Tuning a minibinder against a DUF2170 domain-containing protein

The starting design was a helical minibinder of 70 residues that rested its first two helices, and the loop between them, against a DUF2170 domain-containing protein from Alteromonadaceae. Every structure and binding effect described here was computed, not measured.

Target sequence: MDWDLEKLESLFTDMDDLVVTREKECLLIANQDGLDAWLAISGEQIIVESLLFESSQVKDKAALDHDILSTHMLFPLTTVAISNINGEEYYTAFGALSAQSKAESIQIEVTTLFQNVAAFLDAYETHLK

Starting binder sequence: MTDEMIDKLAEHYRRVLEEMPDIYDVFIDQFLRALLFFAESPKGRENLRRIRESNITPAAREAIEAVLRQ

Predicted structure:
């Protein structure tokens, strides 16, 4: 299947528990719990990413980074990354799929990412100011 | 890593095993890695014993028992 943002928007619009909005070259996807994620096609990948917290909220980055690197693989389909967005550094939940993925796989990726976002926020809370 | 963080990770794992047991069947290698991760510390092993007693599948319980015997 050749995915584009229009087809992906339709895919997520068909899901009752999500709200999707087109934003230039990406989709903004929001769930019923108030979490959101952006999704984009980047070459051979479909990427989904959700903001966790700003680096400025972290007590000791070195300690958190080591804990993340040693525990992120406990969460299926999603990892944690650091991204610069509008000049601010964020920790993010990050997932990627092949652009050749079936619709069901893309849906599972997004729903699993939202579950992992909640889990990451809870697990790493002790590192926040 | 603090004991509090280990507790939080274990509680997340317990909820997934109880509420969405099929997701970890798809990713069995990550499931086994999670059990081994928790088994590396006394706090993690304490949490495995607690999870063993929760409402999880017999297969998950058996896997936890096998790791605890090591």
């Amino acid at each position: 299947m050749d995915w584009d943002l229009e087809k992906l928007e339709s895919l997520f619009t068909d899901m009752d528990d999500l709200v999707v909005t087109r934003e230039k070259e990406c989709l903004l996807i929001a769930n019923q719990d108030g979490l959101d994620a952006w999704l984009a096609i980047s070459g051979e990948q479909i990427i989904v990413e959700s903001l966790l917290f700003e680096s400025s909220q972290v007590k000791d980055k070195a300690a958190l980074d080591h804990d993340i690197l040693s525990t992120h693989m406990l969460f299926p389909l999603t990892t944690v990354a650091i991204s610069n967005i509008n000049g601010e550094e964020y920790y993010t939940a990050f997932g990627a799929l092949s652009a050749q993925s079936k619709a069901e796989s893309i849906q599972i990726e997004v729903t699993t990412l939202f579950q992992n976002v909640a889990a990451f926020l809870d697990a790493y809370e002790t590192h926040l100011k | 890593m603090t004991d509090e963080m280990i507790d939080k990770l274990a509680e997340h794992y317990r909820r997934v095993l109880e509420e969405m047991p099929d997701i970890y069947d798809v990713f069995i290698d990550q499931f086994l890695r999670a059990l081994l991760f928790f088994a590396e510390s006394p706090k993690g092993r304490e949490n495995l014993r607690r999870i063993r007693e929760s409402n999880i599948t017999p297969a998950a319980r058996e896997a936890i028992e096998a790791v605890l015997r090591q």

Near the binder's amino terminus, Met1 lay against target Asp67 and Thr71, Glu4 against target Thr126, and Met5 against target Asp67 and Tyr124. Further along helix 1, Lys8 formed salt bridges with target Asp122 and Glu125, Leu9 met target Thr71, Phe75 and Ala123, and His12 met target Phe75 and Ala119. In the binder's loop, Met20 reached target Gln115, while Tyr24 and Phe27 gathered around target Pro76. From helix 2, Gln30 hydrogen-bonded to the backbone of target Met73, and Phe37 covered target Thr71 and Leu74. Each new design added mutations to the parent sequence, meaning the best binder so far.

With M1K/R33M in place, predicted binding fell. M1K put a charge where methionine had touched target Asp67 and Thr71, and R33M removed one from helix 2, where arginine had grazed target Met73 and Leu74. Lysine might have paired with the aspartate, but no reliable pose emerged to show it, and both mutations were dropped.

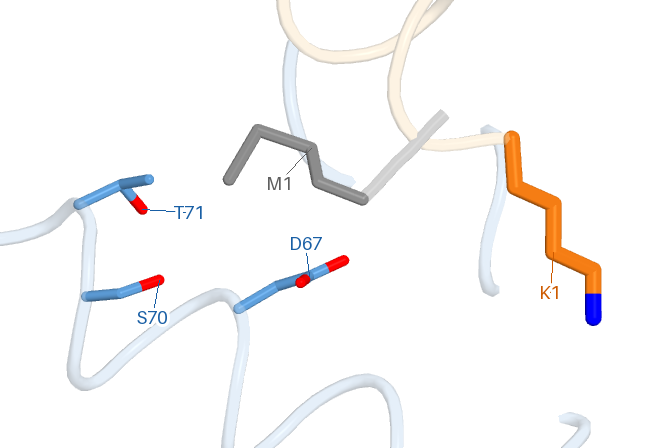
M1K is overlaid on the earlier pose near target Asp67 and Thr71, with the old side chain gray, the new one orange and target residues blue. Dashes in these pictures mark polar contacts in a single prediction; some don't hold up in repeat predictions, and the text doesn't count them.

As for K8F/M20Q/R33H, this design was predicted to bind more loosely than the parent sequence. Phenylalanine could not keep the salt bridges from Lys8 to target Asp122 and Glu125, a plausible cost. However, loop position 20 also became more polar and position 33 shorter, and the uncertain placement left the blame unassigned.

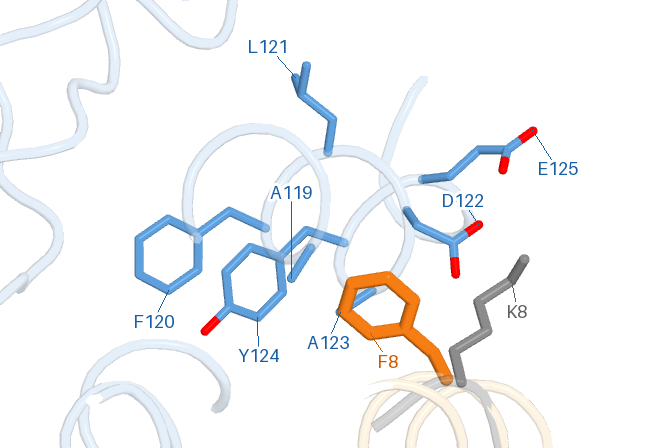
K8F is overlaid on the earlier pose near target Asp122, Ala123 and Glu125.

M1W/M5L/Q30H rendered the binder less potent in the prediction. Two flexible methionines beside target Asp67 became a bulky tryptophan and a branched leucine, while histidine replaced the glutamine that had bonded to the backbone of target Met73. These stiffer side chains may have fitted less easily, though their contacts could not be established.

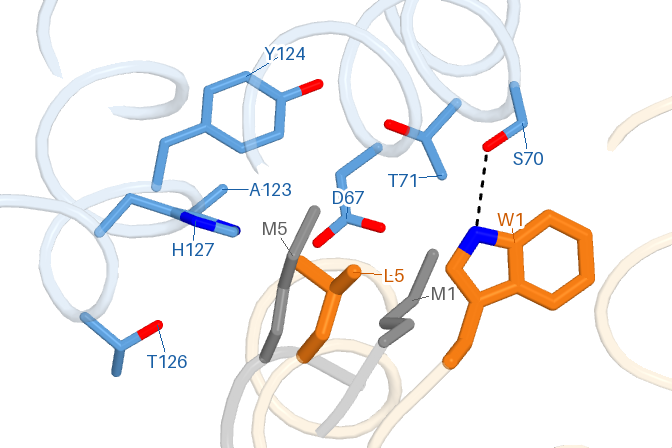
M5L and M1W are shown near target Asp67, Thr71 and Tyr124.

As I read the prediction, M5E/M20E/Q30F was a loss for binding. M5E introduced a negative charge beside target Asp67, M20E charged the residue lying on target Gln115, and Q30F removed a side chain capable of hydrogen bonding. Repulsion and the cost of burying charges were possible causes, but there was no dependable pose to check.

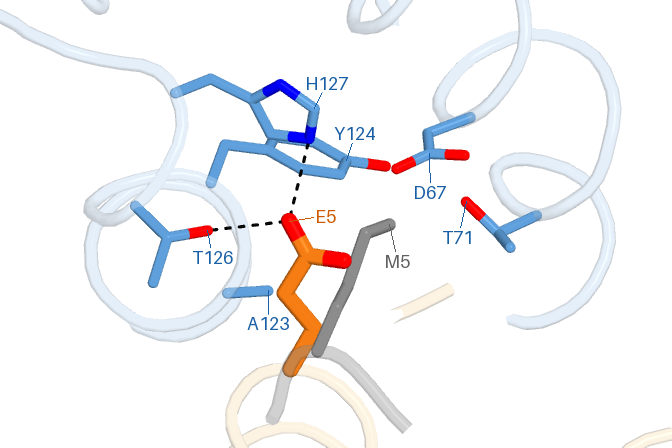
M5E is shown near target Asp67, Tyr124 and His127.

Once E4F/K8E was in place, modelled binding declined. In helix 1, phenylalanine replaced the glutamate touching target Thr126, and the charge at position 8 was reversed. The complex was poorly defined, but a glutamate facing target Asp122 and Glu125 would be expected to turn attraction into repulsion.

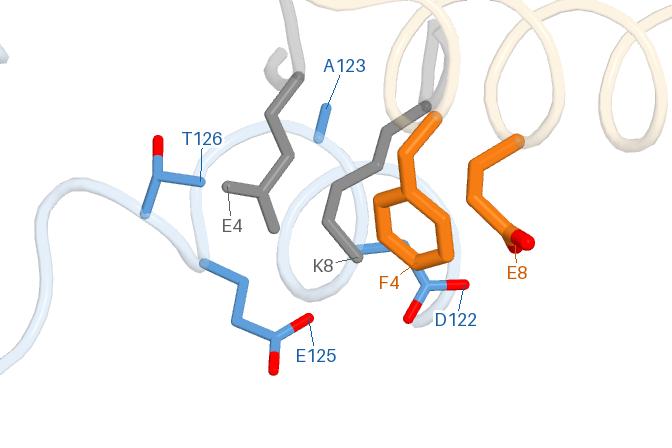
K8E and E4F are shown near target Asp122, Glu125 and Thr126.

For H12L/Y24L/Q30Y, the prediction was a looser hold on the target. Leucines replaced the ring of His12, which had met target Phe75, and that of Tyr24, which had met target Pro76, while Gln30 grew into a tyrosine. Aromatic rings often stack well on proline and on each other, so lost stacking may have mattered, although the new arrangement remained unresolved.

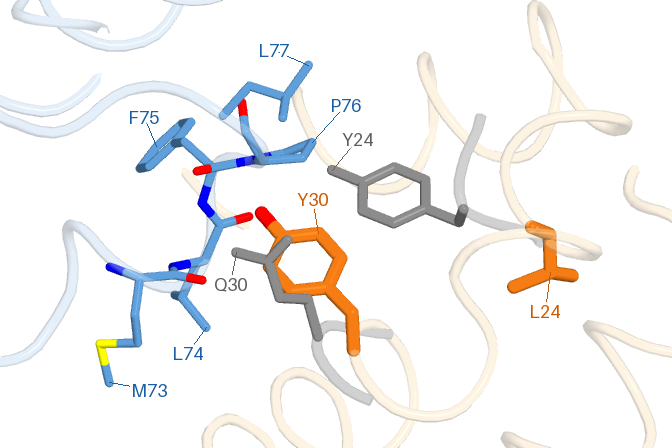
Q30Y and Y24L are overlaid on the earlier pose near target Met73, Phe75 and Pro76.

M20L/R33K/F37V left the binder with lower predicted potency than the parent sequence. The first two mutations were conservative, whereas valine offered much less reach than the Phe37 ring that had covered target Thr71 and Leu74. I suspected lost hydrophobic contact, but the design could not be placed reliably.

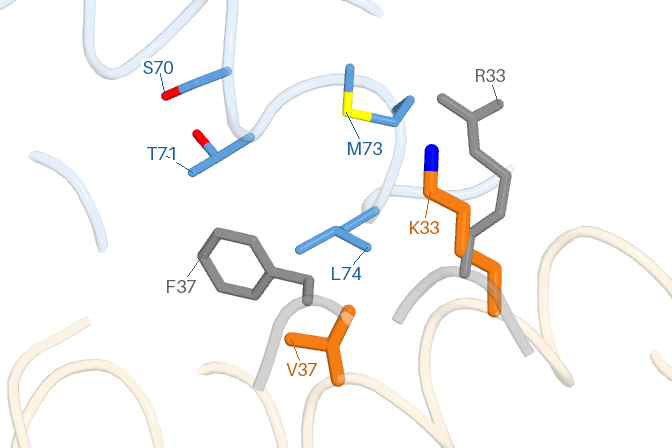
F37V and R33K are shown near target Thr71, Met73 and Leu74.

By my reading, K8N/Y24E/F37D was a large loss for predicted binding. It removed the lysine's positive charge and put acids where aromatic rings had lain on target Pro76 and Leu74. No convincing pose was found, perhaps because nonpolar surfaces give a carboxylate nothing in return for the water it sheds. The starting design remained the parent sequence.

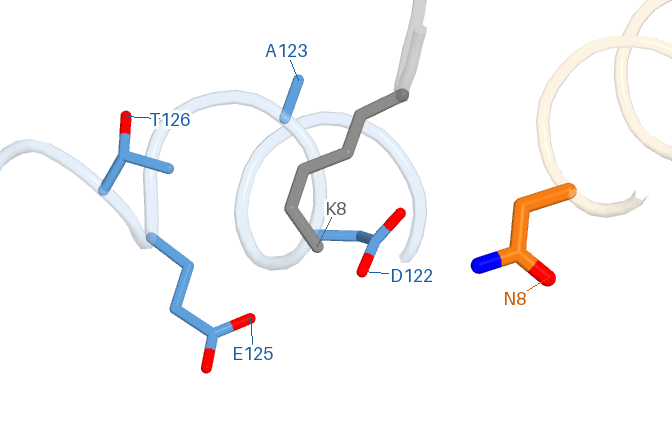
K8N is overlaid on the earlier pose near target Asp122 and Glu125.

With Y13L/F27D in place, predicted binding rose. Position 13 in helix 1 had no lasting target contact before or after, and Asp27 gave up the loop's phenylalanine contacts with target Pro76 and Leu77. Elsewhere, Lys8 gained a hydrogen bond to the backbone of target Asp122, Met1 traded target Thr71 for Tyr124, and Glu4 left target Thr126 and approached the like charge of target Glu125. These mixed changes did not clearly explain the gain. The design became the parent sequence.

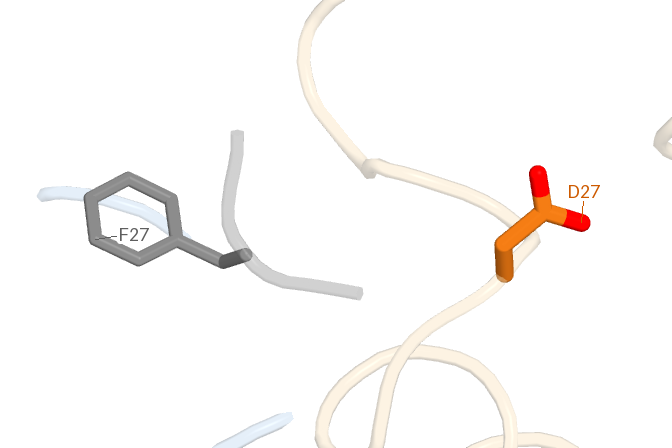
F27D is shown with the old binder overlaid on the new pose and no target residue close enough to draw.

As for I23A/F38V/A60Q, this design was predicted to bind far more tightly. In the loop, Ala23 kept isoleucine's contact with target Pro76 but not Leu77. In helix 2, Val38 only brushed target Leu74, where phenylalanine had packed, and position 60 in helix 4 stayed off the interface. Meanwhile, Ala34 gained contact with target Met73 and Leu74, and Gln30 with target Pro76. Smaller side chains may have let helix 2 settle closer, though no single mutation could be credited. All three were carried forward.

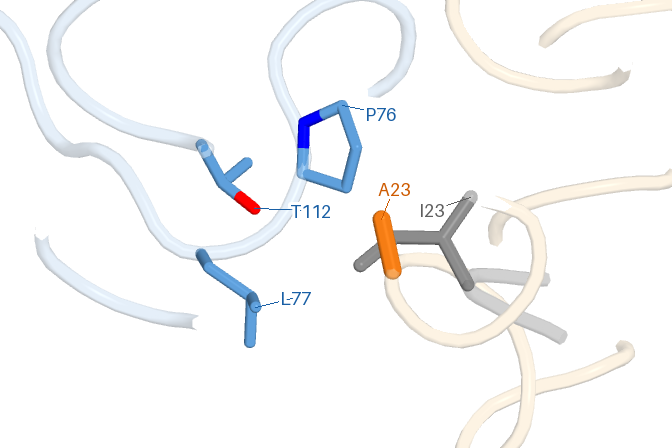
I23A is shown near target Pro76, Leu77 and Thr112.

V38F/E40Q/E65D made the binder far less potent in the model than its new parent sequence. The restored Phe38 lay against target Leu74 again, while Ala34 lost its contact with that residue. Positions 40 and 65 had no persistent target contact in either form. This small exchange did not account for so large a drop, and the design was set aside.

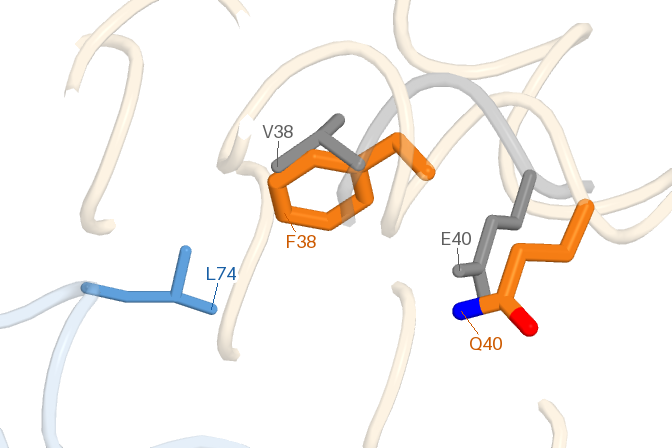
V38F and E40Q are shown with target Leu74.

The way I saw it, I28D/V38F/N47H was a gain for predicted binding. Phe38 again took over target Leu74 from Ala34, and neither loop position 28 nor position 47 in helix 3 engaged the target before or after. This time, however, His12 gained a hydrogen bond to target Gln115, and Tyr24 one to the backbone of target Leu74, which may have supplied the benefit. V38F had now appeared in both a loss and a gain, suggesting that its companions mattered. This design became the parent sequence.

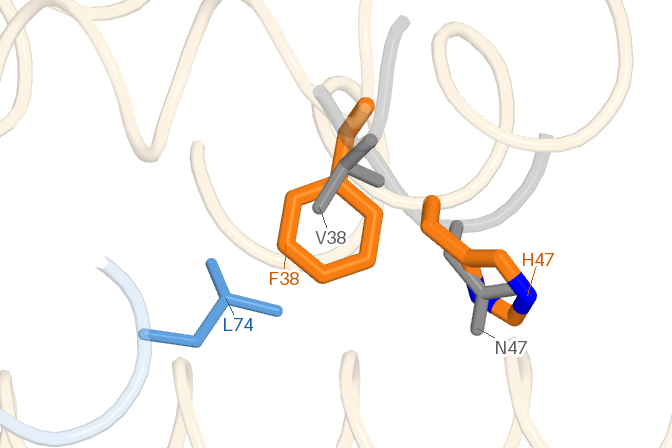
V38F and N47H are shown with target Leu74.

With L9V/M20T introduced, computed binding fell steeply. Leu9 had nestled among target Leu74, Phe75, Ala123 and Tyr124, but the shorter valine only skimmed the first three. Thr20 lost methionine's hold on target Thr112 and Gln115. The binder shifted, and Lys8 lost its salt bridge to target Glu125 and its backbone bond to target Asp122. Both replacements were probably too short to support the earlier fit.

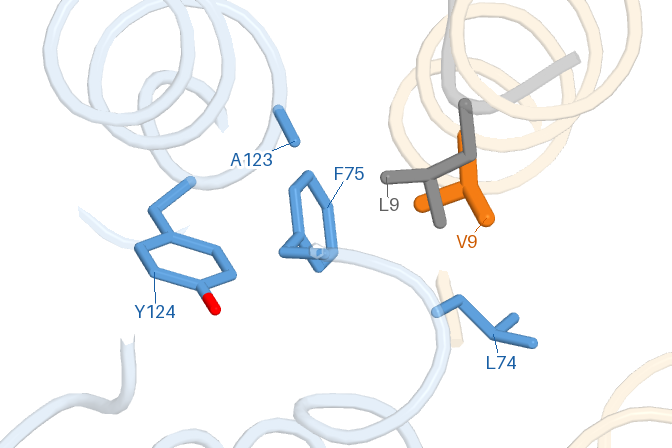
L9V is shown near target Leu74, Phe75, Ala123 and Tyr124.

In the case of R15S/Q30V/A34V, the binder was predicted to hold far more loosely. Ser15 hydrogen-bonded to target Gln115, which arginine had scarcely reached, but His12 and Met20 both lost touch with that glutamine. Val34 added target Leu74 to alanine's contact with target Met73, whereas Val30 lost target Pro76 and hardly met Met73. The new contacts apparently failed to repay those given up.

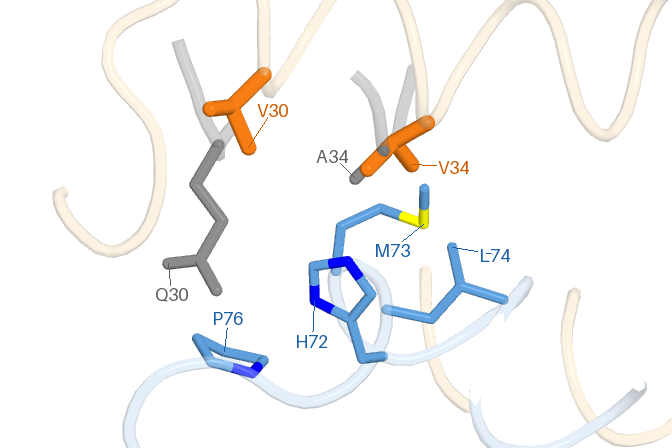
Q30V and A34V are shown near target Met73, Leu74 and Pro76.

M20Q/A23L/H47N left the binder about as potent as the parent sequence in the prediction. Gln20 exchanged methionine's packing for a hydrogen bond to target Thr112, Leu23 reached target Leu77 as well as Pro76, and position 47 remained outside the interface. His12 lost its bond to target Gln115, and Asp22 no longer neighbored target Glu104 or Ile108. Gains and losses seemed to cancel, and the parent sequence was kept.

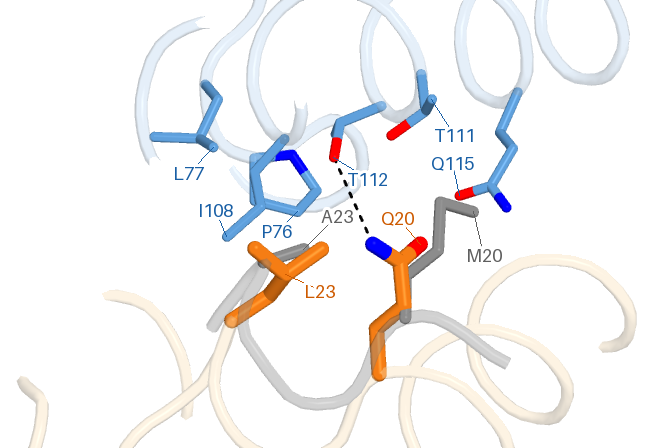
A23L and M20Q are shown near target Pro76, Leu77, Thr112 and Gln115.

To my eye, L9K/Q30M/R33V was a heavy loss for modelled binding. Lysine brought a charge to the position facing the hydrophobic cluster around target Phe75. Methionine replaced the glutamine lying on target Met73 and Pro76, and valine could not reproduce the hydrogen bond that Arg33 by then made to target His72. Burying a charge was a likely penalty, although no trustworthy pose was available to confirm it.

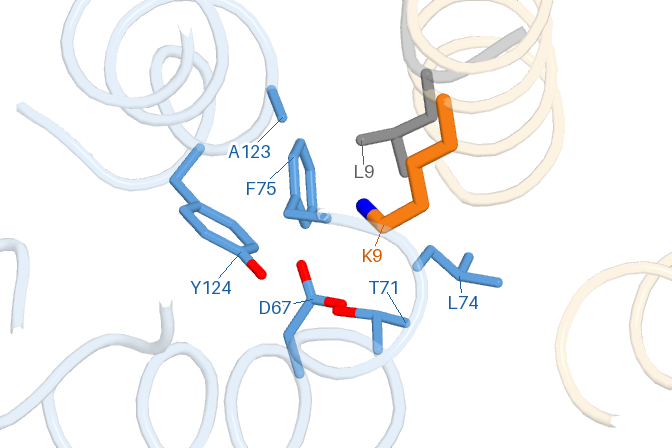
L9K is shown near target Leu74, Phe75, Ala123 and Tyr124.

With M5L/D22I in place, predicted binding dropped. Leu5 touched target Asp67 and Ala123 in addition to methionine's partner, target Tyr124. Ile22 kept the loop's contact with target Ile108 while removing a negative charge near target Glu104. Both changes looked favorable. His12 did lose its bond to target Gln115, but that had also happened with M20Q/A23L/H47N at no net cost, so the contacts left this result unexplained.

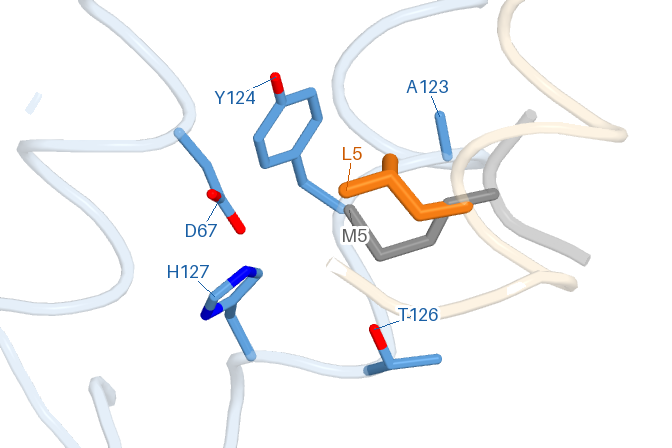
M5L is shown near target Asp67, Ala123 and Tyr124.

The best design overall was the one produced by I28D/V38F/N47H. It differed from the start by Y13L/I23A/F27D/I28D/N47H/A60Q, had a confidently modelled interface, and was predicted to bind far better than the starting design.

Final binder sequence: MTDEMIDKLAEHLRRVLEEMPDAYDVDDDQFLRALLFFAESPKGREHLRRIRESNITPAQREAIEAVLRQ

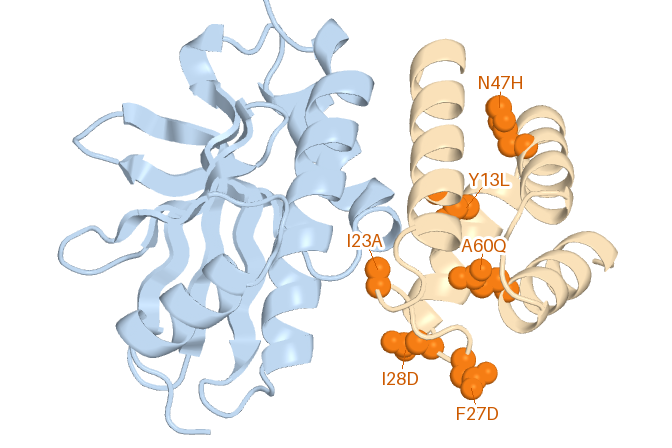
The whole final complex is shown with the target pale blue, the binder pale orange and the side chains that differ from the start as orange spheres.

Because mutations always came in groups, the lessons for single positions were inferences. On binder helix 1, the predictions favored a positive Lys8 facing target Asp122 and Glu125, a full-sized hydrophobic Leu9 against target Leu74, Phe75, Ala123 and Tyr124, and a His12 able both to lie on target Phe75 and to hydrogen-bond with target Gln115 and Asn116. Flexible Met5 was best left against target Tyr124. On helix 2, they favored Gln30 over target Met73 and Pro76, a long, polar Arg33 reaching target His72, and an aromatic Phe37 on target Thr71 and Leu74, while the choice at position 38 depended on context.

In the binder's loop, the predictions favored Tyr24, with its ring on target Pro76 and hydrogen bonds to the nearby backbone, and a long, uncharged residue at position 20 near target Thr112. The rest of the loop allowed more change, and the improved designs replaced bulky hydrophobic residues with alanine at 23 and aspartate at 27 and 28. The predictions argued against removing the charge at 8, shortening or charging 9, replacing Gln30, and giving up the rings at 24 and 37. They also argued against judging a mutation by added contacts alone, since the gains came with new hydrogen bonds and packing at binder residues that had not been mutated at all.